# Side-chain changes in an antibody Fv against a DUF4326 protein

The target was a DUF4326 domain-containing protein from a Chthoniobacterales bacterium.

Target sequence: MAKPKRIKRSRARGWKLPENAIYVGRPSVWGNPYVAGSQLMNGETLSAEKAVELYEQHLRDNFSERDIGHCLRGKDLACWCELDEPCHADVLLRIANSPPR

Starting Fv: VH: DVQLQESGPSLVKPSQTLSLTCSVTGDSKRLRTWSWIRKFPGNRLEYMGYVLGSLFTDYNPSLKSRISITRDTSKNQYYLDLNSVTTEDTATYYCANYMRSYWGQGTLVTVSA VL: DIVLTQSPATLSVTPGNSVSLSCRASQSIMNFLHWYQQKSHESPRLLIKFGDLLESGIPSRFSGSGSGTDFTLSINSVETEDFGMYFCQQVTFRPSTFGGGTKLEIK

Structure prediction before any mutation:
Amino acid sequence: MAKPKRIKRSRARGWKLPENAIYVGRPSVWGNPYVAGSQLMNGETLSAEKAVELYEQHLRDNFSERDIGHCLRGKDLACWCELDEPCHADVLLRIANSPPR
Amino acid sequence: DVQLQESGPSLVKPSQTLSLTCSVTGDSKRLRTWSWIRKFPGNRLEYMGYVLGSLFTDYNPSLKSRISITRDTSKNQYYLDLNSVTTEDTATYYCANYMRSYWGQGTLVTVSA
Amino acid sequence: DIVLTQSPATLSVTPGNSVSLSCRASQSIMNFLHWYQQKSHESPRLLIKFGDLLESGIPSRFSGSGSGTDFTLSINSVETEDFGMYFCQQVTFRPSTFGGGTKLEIK
């Protein structure tokens, strides 16, 4: 069995989400509500790195590790982010595939 | 224990704005994502949308031109405004957290001349 | 929008017997489906998350199964407190949608 990984979703004709993959972008319940590029109240632009950091807190606020593992453990996670960019799917991969505490 | 309480008018006239408040108590985790759901006569439920803190919203597209969900962090309250109501907006309105493990008791709003 | 079709619309059962409630989606929603109970004059109560994950504090006589398009809520040995409405909700596609409900009533 291959290690679960992040997949970039494609717009190419005929592309399909692999059967063992789950789409975790907006508007699914796993989507990151913190949109990179948004303007914060202090005038700063929300970086992709900060958006992912805030996403981790969002998950801790709203889900248990059991919920995340139950839904996502062992699955590849798909979103629109480039594979070399910070992405909330990396947080999900880490948490879903961590050993139970 | 987290508790949610809806408040606002029970009767609103057509073309007016329906405005409701959800007051949150007992939230030691200081949850940031709060939503509104409504139940029409005949038991049809509709997800209306959520607000995240005071930064972001996500609205049901069918309501996007009419709906506003906002939050006042100092009062630990969040609000629903629904503009230009018609009799079709008569429903019981519920506030809930993101995962809907906590719900308010619901408040019936009737839209009638 | 994703249509969730719940069946039957009404289910009459004698307490002590077991029942199954169906929720069918108009297209695959993976396992991102929740089940709620709503008794008269009460708020909805979350029972099952993500197809089959029992919410904390919910009695173990409730269980969920299914994925893709067909989902089932099962109640083993129905108790009198279980009568009321049951709704499913999908959270896969925007907008999130609910089924039309199944009324569970005493036979």

All structures were predicted, and every effect on binding was estimated from those models rather than measured.

## The heavy- and light-chain CDR2 loops

The first design combined H:L52V and H:L55E (H: and L: mark the binder's heavy and light chains, each numbered sequentially; target residues have no prefix). Both leucines had rested against Y34, with H:L52 also touching P33 and H:L55 touching M41. The resulting complex was predicted to bind more tightly than the starting one, and the variant became the current lead. Valine kept the P33 and Y34 contacts, while glutamate lay against L40 and M41 and hydrogen-bonded to the M41 backbone. Nearby, H:F56 gained L40 and L46. The loop may have seated better, although neither change could be credited alone.

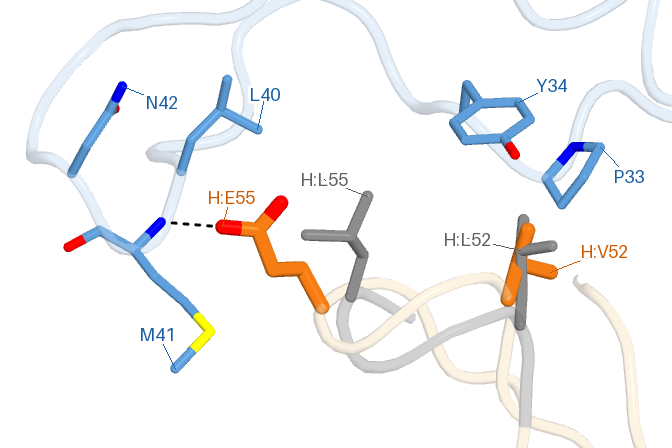
H:L52V and H:L55E beside P33, Y34, L40 and M41, with old side chains in gray, new ones in orange and target residues in blue. Throughout, dashed lines are the polar contacts of just the one model drawn; only those that persist from model to model count as bonds in the text.

The next design made H:F56Y, H:D58K, L:L53D and L:R94K. H:F56 had covered P33, Y34, V35, S38, L40 and L46, and H:D58 had formed a salt bridge with R26. L:L53 had touched D67 and H70, and L:R94 had touched P27. Set against the current lead, the variant was a far weaker predicted binder. It could not be placed reliably on the target, but charge repulsion was a plausible cause, with lysine introduced near R26 and aspartate near D67.

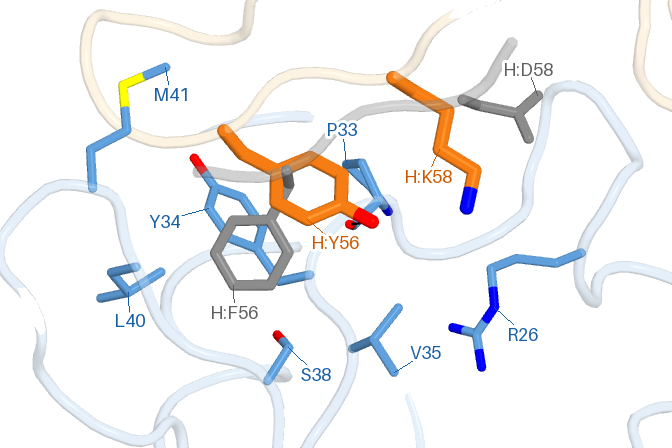
H:F56Y and H:D58K with target residues including R26, P33, Y34 and L40.

H:E55L was then combined with L:N31S, L:F50Y and L:D52N. H:E55 had engaged L40 and M41, L:N31 had grazed H70 and C71, L:F50 had lain against W30, F63, D67 and C71, and L:D52 had hydrogen-bonded to H70. When these changes were introduced, predicted affinity roughly held, and they were not kept. Leucine touched only L40, and serine made no lasting contact. Tyrosine lost W30 but gained a backbone hydrogen bond with H70, while asparagine preserved the existing bond to that histidine. Gains and losses may have cancelled.

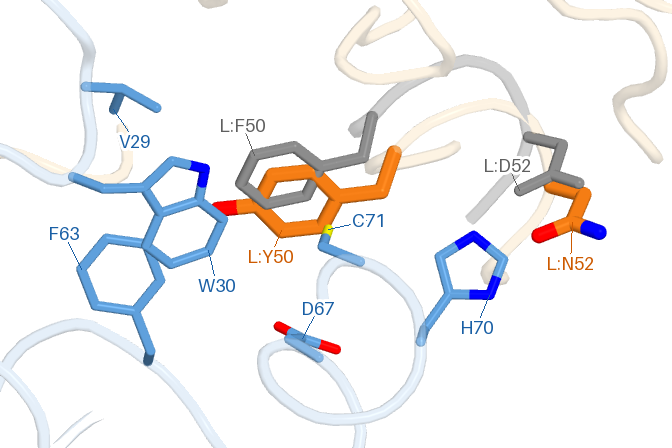
L:F50Y and L:D52N near W30, F63, D67, H70 and C71.

H:V52E and H:D58Y replaced the valine against P33 and Y34 and the aspartate paired with R26. Predicted binding suffered. Glutamate hydrogen-bonded to target Y34 and H58, but tyrosine found no steady partner, and both H:Y50 and H:F56 lost P33. The new polar bonds apparently did not repay the lost packing and salt bridge.

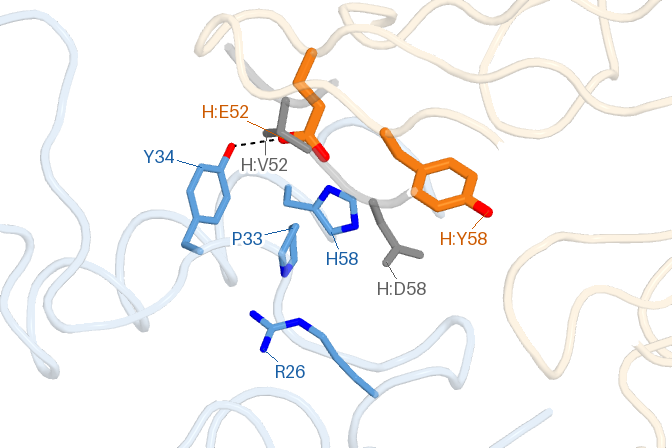
H:V52E and H:D58Y with target R26, P33, Y34 and H58.

## CDR-H1 and the aromatic contacts

H:L31V and H:T57V altered a leucine lying against D61 and a threonine that only brushed R26. With these installed, the Fv was modelled as a roughly equivalent binder, so the current lead stood. Neither valine contacted the target consistently, suggesting that the original contacts had contributed little.

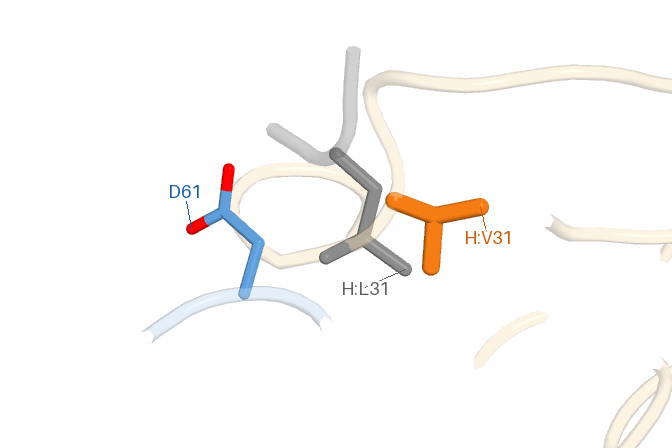
H:L31V beside D61.

Another design brought together H:Y50V, H:E55F, H:Y98W and L:F32Y. H:Y50 had touched P33, H:E55 had engaged L40 and M41, and L:F32 had met I22, W30 and C71. H:Y98 had sat among target V29, H58, N62 and F63, hydrogen-bonding to the V29 backbone. This complex was computed to bind far less tightly than that of the current lead. No dependable arrangement emerged, so crowding by the larger aromatic rings remained only a conjecture.

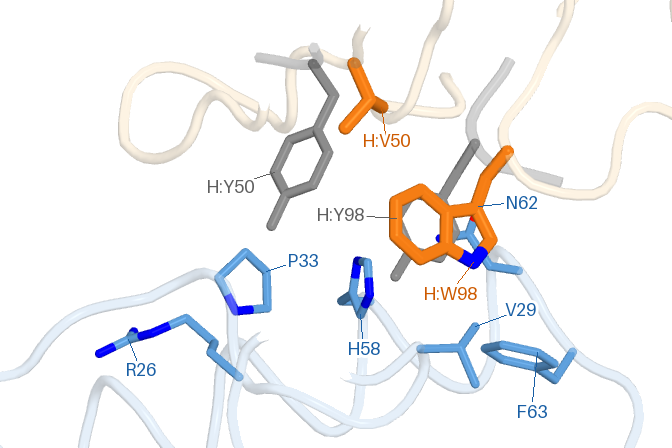
H:Y98W and H:Y50V near target V29, P33, H58, N62 and F63.

H:S54R and H:F56Y changed a serine without steady contacts and the phenylalanine covering the patch around Y34 and L40. Relative to the current lead, this variant was a weaker binder in the prediction. Arginine scarcely reached M41, while tyrosine kept P33, Y34 and L46 but lost V35, S38 and L40. A hydroxyl may have suited this largely nonpolar patch poorly, although the arginine could also have contributed.

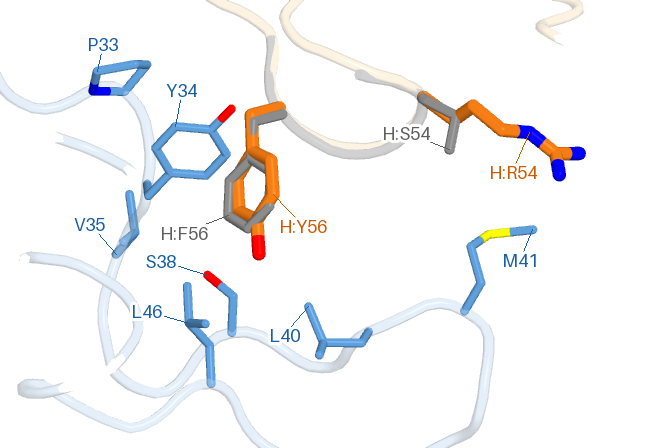
H:F56Y and H:S54R beside Y34, V35, S38, L40, M41 and L46.

H:L31F and H:R32N were next joined with L:F50D and L:D52W. H:L31 had touched D61, and H:R32 had skimmed Y34, Q57 and D61. L:F50 had spanned W30, F63, D67 and C71, beside the bond from L:D52 to H70. When these went into the binder, expected affinity fell sharply. The binding geometry was too uncertain to read contacts from, but exchanging an aromatic ring for a carboxylate near D67 probably cost packing and added repulsion.

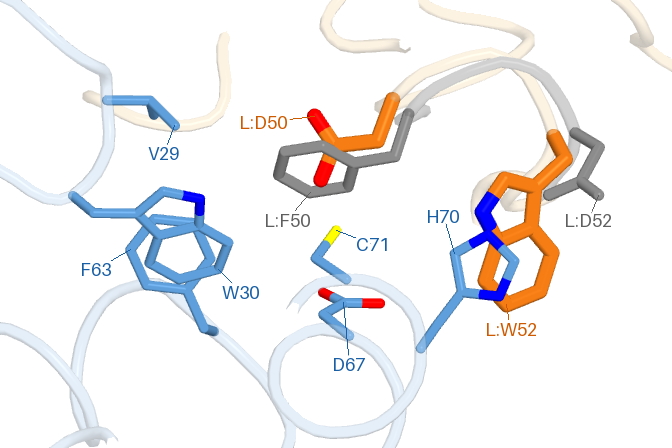
L:F50D and L:D52W, overlaid on the current lead's pose, near W30, F63, D67, H70 and C71.

H:Y98L and H:M99L replaced neighbouring CDR-H3 residues that had both touched N62 and F63, the tyrosine also engaging target V29 and H58. Modelled binding was essentially unaffected, and the pair was not adopted. H:L99 preserved the methionine's contacts, whereas H:L98 held none steadily. H:R100 newly met N62 and hydrogen-bonded to the D61 backbone, which may have compensated.

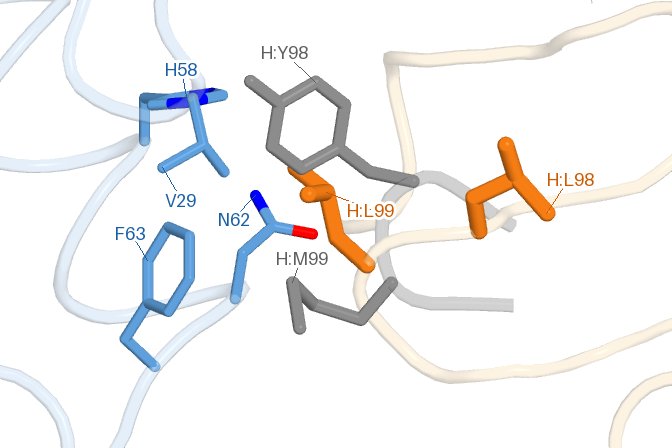
H:M99L and H:Y98L with target V29, H58, N62 and F63.

## The surfaces around Y34, N62 and H70

H:V52L restored leucine where valine had met P33 and Y34, and the accompanying L:D52S replaced the aspartate bonded to H70. With both installed, the Fv was predicted to be an inferior binder. Each new residue kept the same partners, so the direct contacts did not explain the decline. Elsewhere, CDR-H1 gained contacts, but the salt bridge from H:D58 to R26 disappeared and H:M99 lost N62, possibly reflecting a shift in fit.

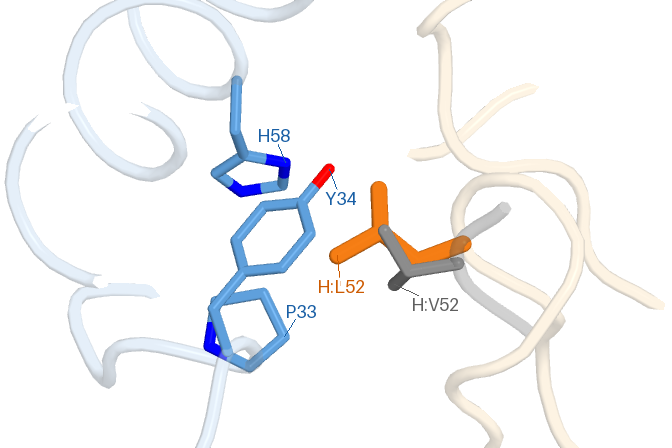
H:V52L beside target P33, Y34 and H58.

H:L31G and L:T92E removed the side chain lying against D61 and replaced a threonine at the fringe of P27 and S28. The modelled complex bound more tightly than that of the current lead, and both changes were carried forward. Glycine only grazed D61 and N62, and glutamate remained as peripheral as threonine. H:T33, however, gained a backbone hydrogen bond with N62. A more flexible CDR-H1 may have allowed this, although the two changes were not separated. The R26 salt bridge was again lost, suggesting that it was dispensable.

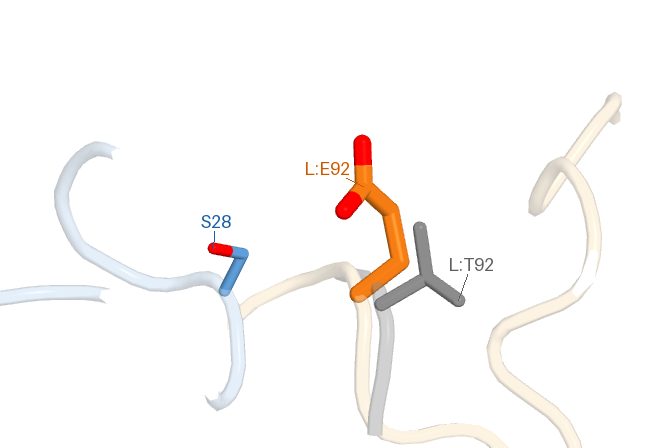
L:T92E beside S28.

On this background, H:G31D, H:G53W, H:Y98D and L:F32Y were made together. H:G31 had lightly touched D61 and N62, and H:G53 had brushed Y34. H:Y98 had occupied its site between V29 and F63, and L:F32 had met I22, S28 and W30. Compared with the current lead, the variant was computed to be a much weaker binder. Yet H:D31 formed hydrogen bonds with Y34, D61 and N62, H:W53 lay against target Y34 and L54, and L:Y32 hydrogen-bonded to W30. H:D98 had no stable contact, and L:V91 lost V29. Because leucine had also shed the H:Y98 contacts without a clear penalty, the cost may have come from placing charge near a nonpolar site, or from the other changes.

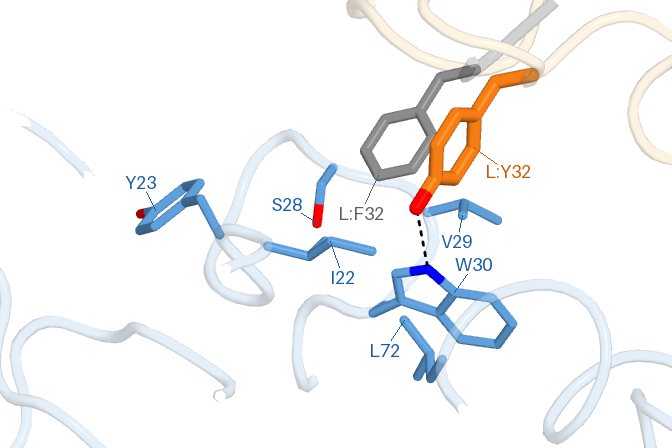
L:F32Y among I22, S28, V29 and W30.

H:R32E and H:G53S altered an arginine in marginal contact with D61 and N62 and the glycine brushing Y34. When the pair was introduced, predicted affinity fell. Glutamate stayed marginal, and serine made no consistent contact. The contacts explained little, although an acid near D61 could have been repelled, or the loop may have needed glycine's flexibility.

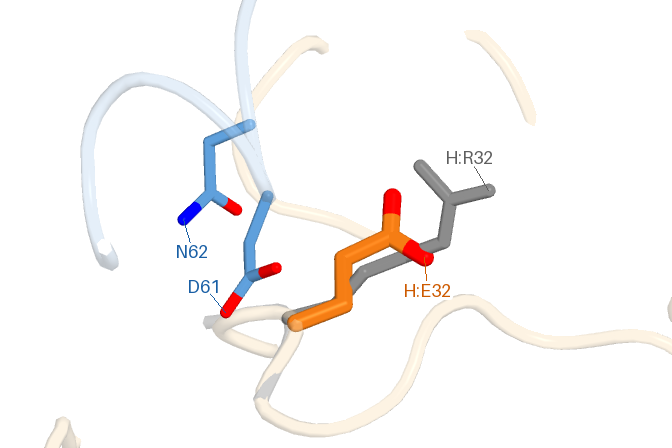
H:R32E near D61 and N62.

## CDR-L1 and CDR-L3 along the P27–W30 loop

A design confined to the light chain combined L:F32Y, L:E92V, L:F93L and L:P95Q. L:F32 had rested against I22, S28 and W30, L:E92 had skimmed P27 and S28, L:F93 had hardly reached P27, and L:P95 had lacked a steady partner. Predicted binding improved, making this the current lead. Tyrosine contacted V29, W30 and C71 and hydrogen-bonded to W30. Leucine settled against P27, while glutamine remained unengaged. Main-chain hydrogen bonds joined L:V92 to V29, replacing the one from L:V91, and L:R94 to P27. Since L:F32Y had also appeared in two designs with far poorer predictions, any benefit from it probably depended on its context, here a rearranged CDR-L3.

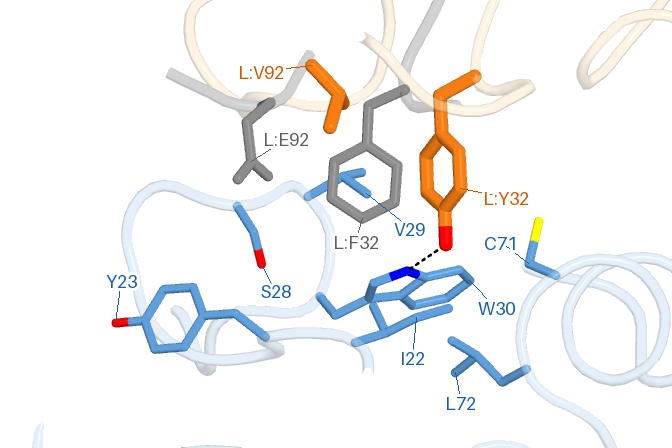
L:F32Y and L:E92V near I22, S28, V29, W30 and C71.

L:Y32R and L:L93P then replaced the tyrosine bonded to W30 and the leucine on P27. With these in place, the Fv was expected to be an inferior binder. Arginine made only glancing contact with I22, Y23, S28 and W30, proline moved onto S28 and V29, and L:V92 lost its main-chain bond to V29. Lost aromatic packing and a backbone constrained by proline were both plausible causes.

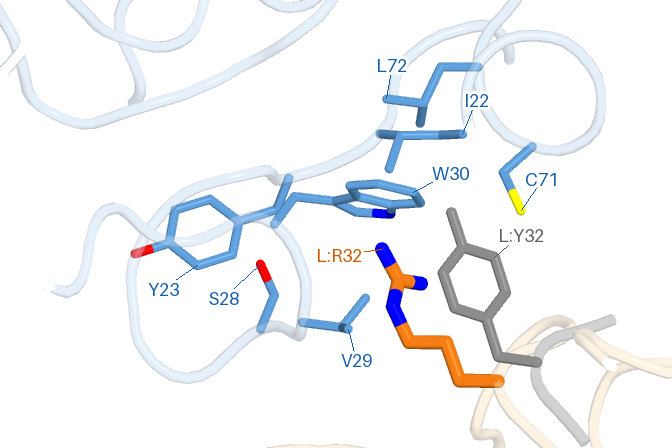
L:Y32R among I22, Y23, S28, V29 and W30.

H:T33V and L:L93I changed the threonine that had a backbone hydrogen bond with N62 and the leucine against P27. The complex was predicted to bind about as tightly as that of the current lead, which was retained. Valine kept the bond and also leaned against N62, while isoleucine still met P27. Both conservative changes apparently preserved what these positions supplied.

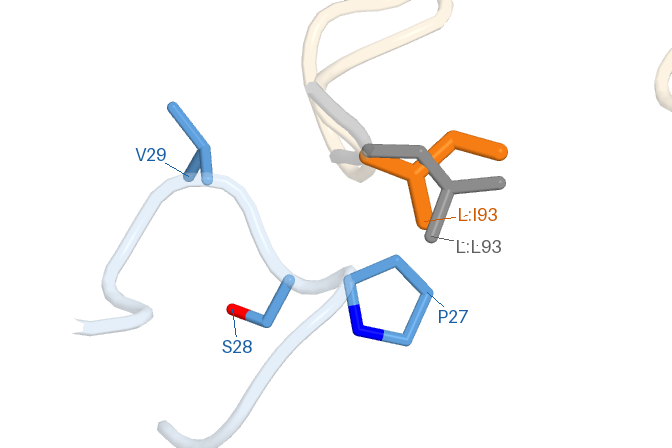
L:L93I beside P27, S28 and V29.

## The interface as a whole

The best design overall carried H:L31G, H:L52V, H:L55E, L:F32Y, L:T92V, L:F93L and L:P95Q. Its interface was modelled with confidence, and its predicted binding was far better than that of the starting Fv.

Final sequences: VH: DVQLQESGPSLVKPSQTLSLTCSVTGDSKRGRTWSWIRKFPGNRLEYMGYVVGSEFTDYNPSLKSRISITRDTSKNQYYLDLNSVTTEDTATYYCANYMRSYWGQGTLVTVSA VL: DIVLTQSPATLSVTPGNSVSLSCRASQSIMNYLHWYQQKSHESPRLLIKFGDLLESGIPSRFSGSGSGTDFTLSINSVETEDFGMYFCQQVVLRQSTFGGGTKLEIK

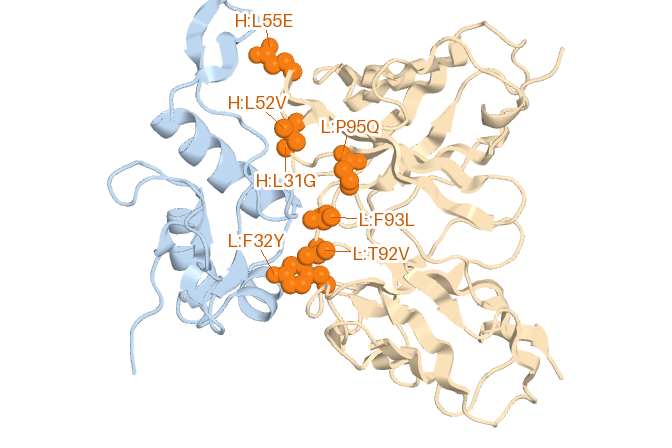
The final complex, with the target in pale blue, the binder in pale orange and side chains that differ from the start as orange spheres.

The predictions favored nonpolar packing supported by hydrogen bonds, often to the backbone, although every preference was inferred from changes made in groups. In CDR-H2 they favored a compact H:V52 against P33 and Y34, H:E55 reaching the M41 backbone, and H:F56 over V35, L40 and L46. In the light chain they favored aromatic L:Y32 at W30, L:V92 and L:R94 pairing with the backbone of V29 and P27, and leucine or isoleucine at L:93. Near D67 and H70, the best design retained the L:K49 salt bridge, an aromatic ring at L:50 and a hydrogen-bonding side chain at L:52. H:Y98 and H:M99 covered F63 but tolerated joint replacement by leucine, and H:31 needed no side chain.

The combinations that the predictions disfavored included those placing acids near D61 or D67, lysine at H:58 near R26, or charge at the packing positions H:52, H:98 and L:32. Tyrosine at H:56, proline at L:93 and replacement of H:G53 likewise appeared only in designs with weaker predicted binding. Additional hydrogen bonds did not reliably help when packing elsewhere was lost.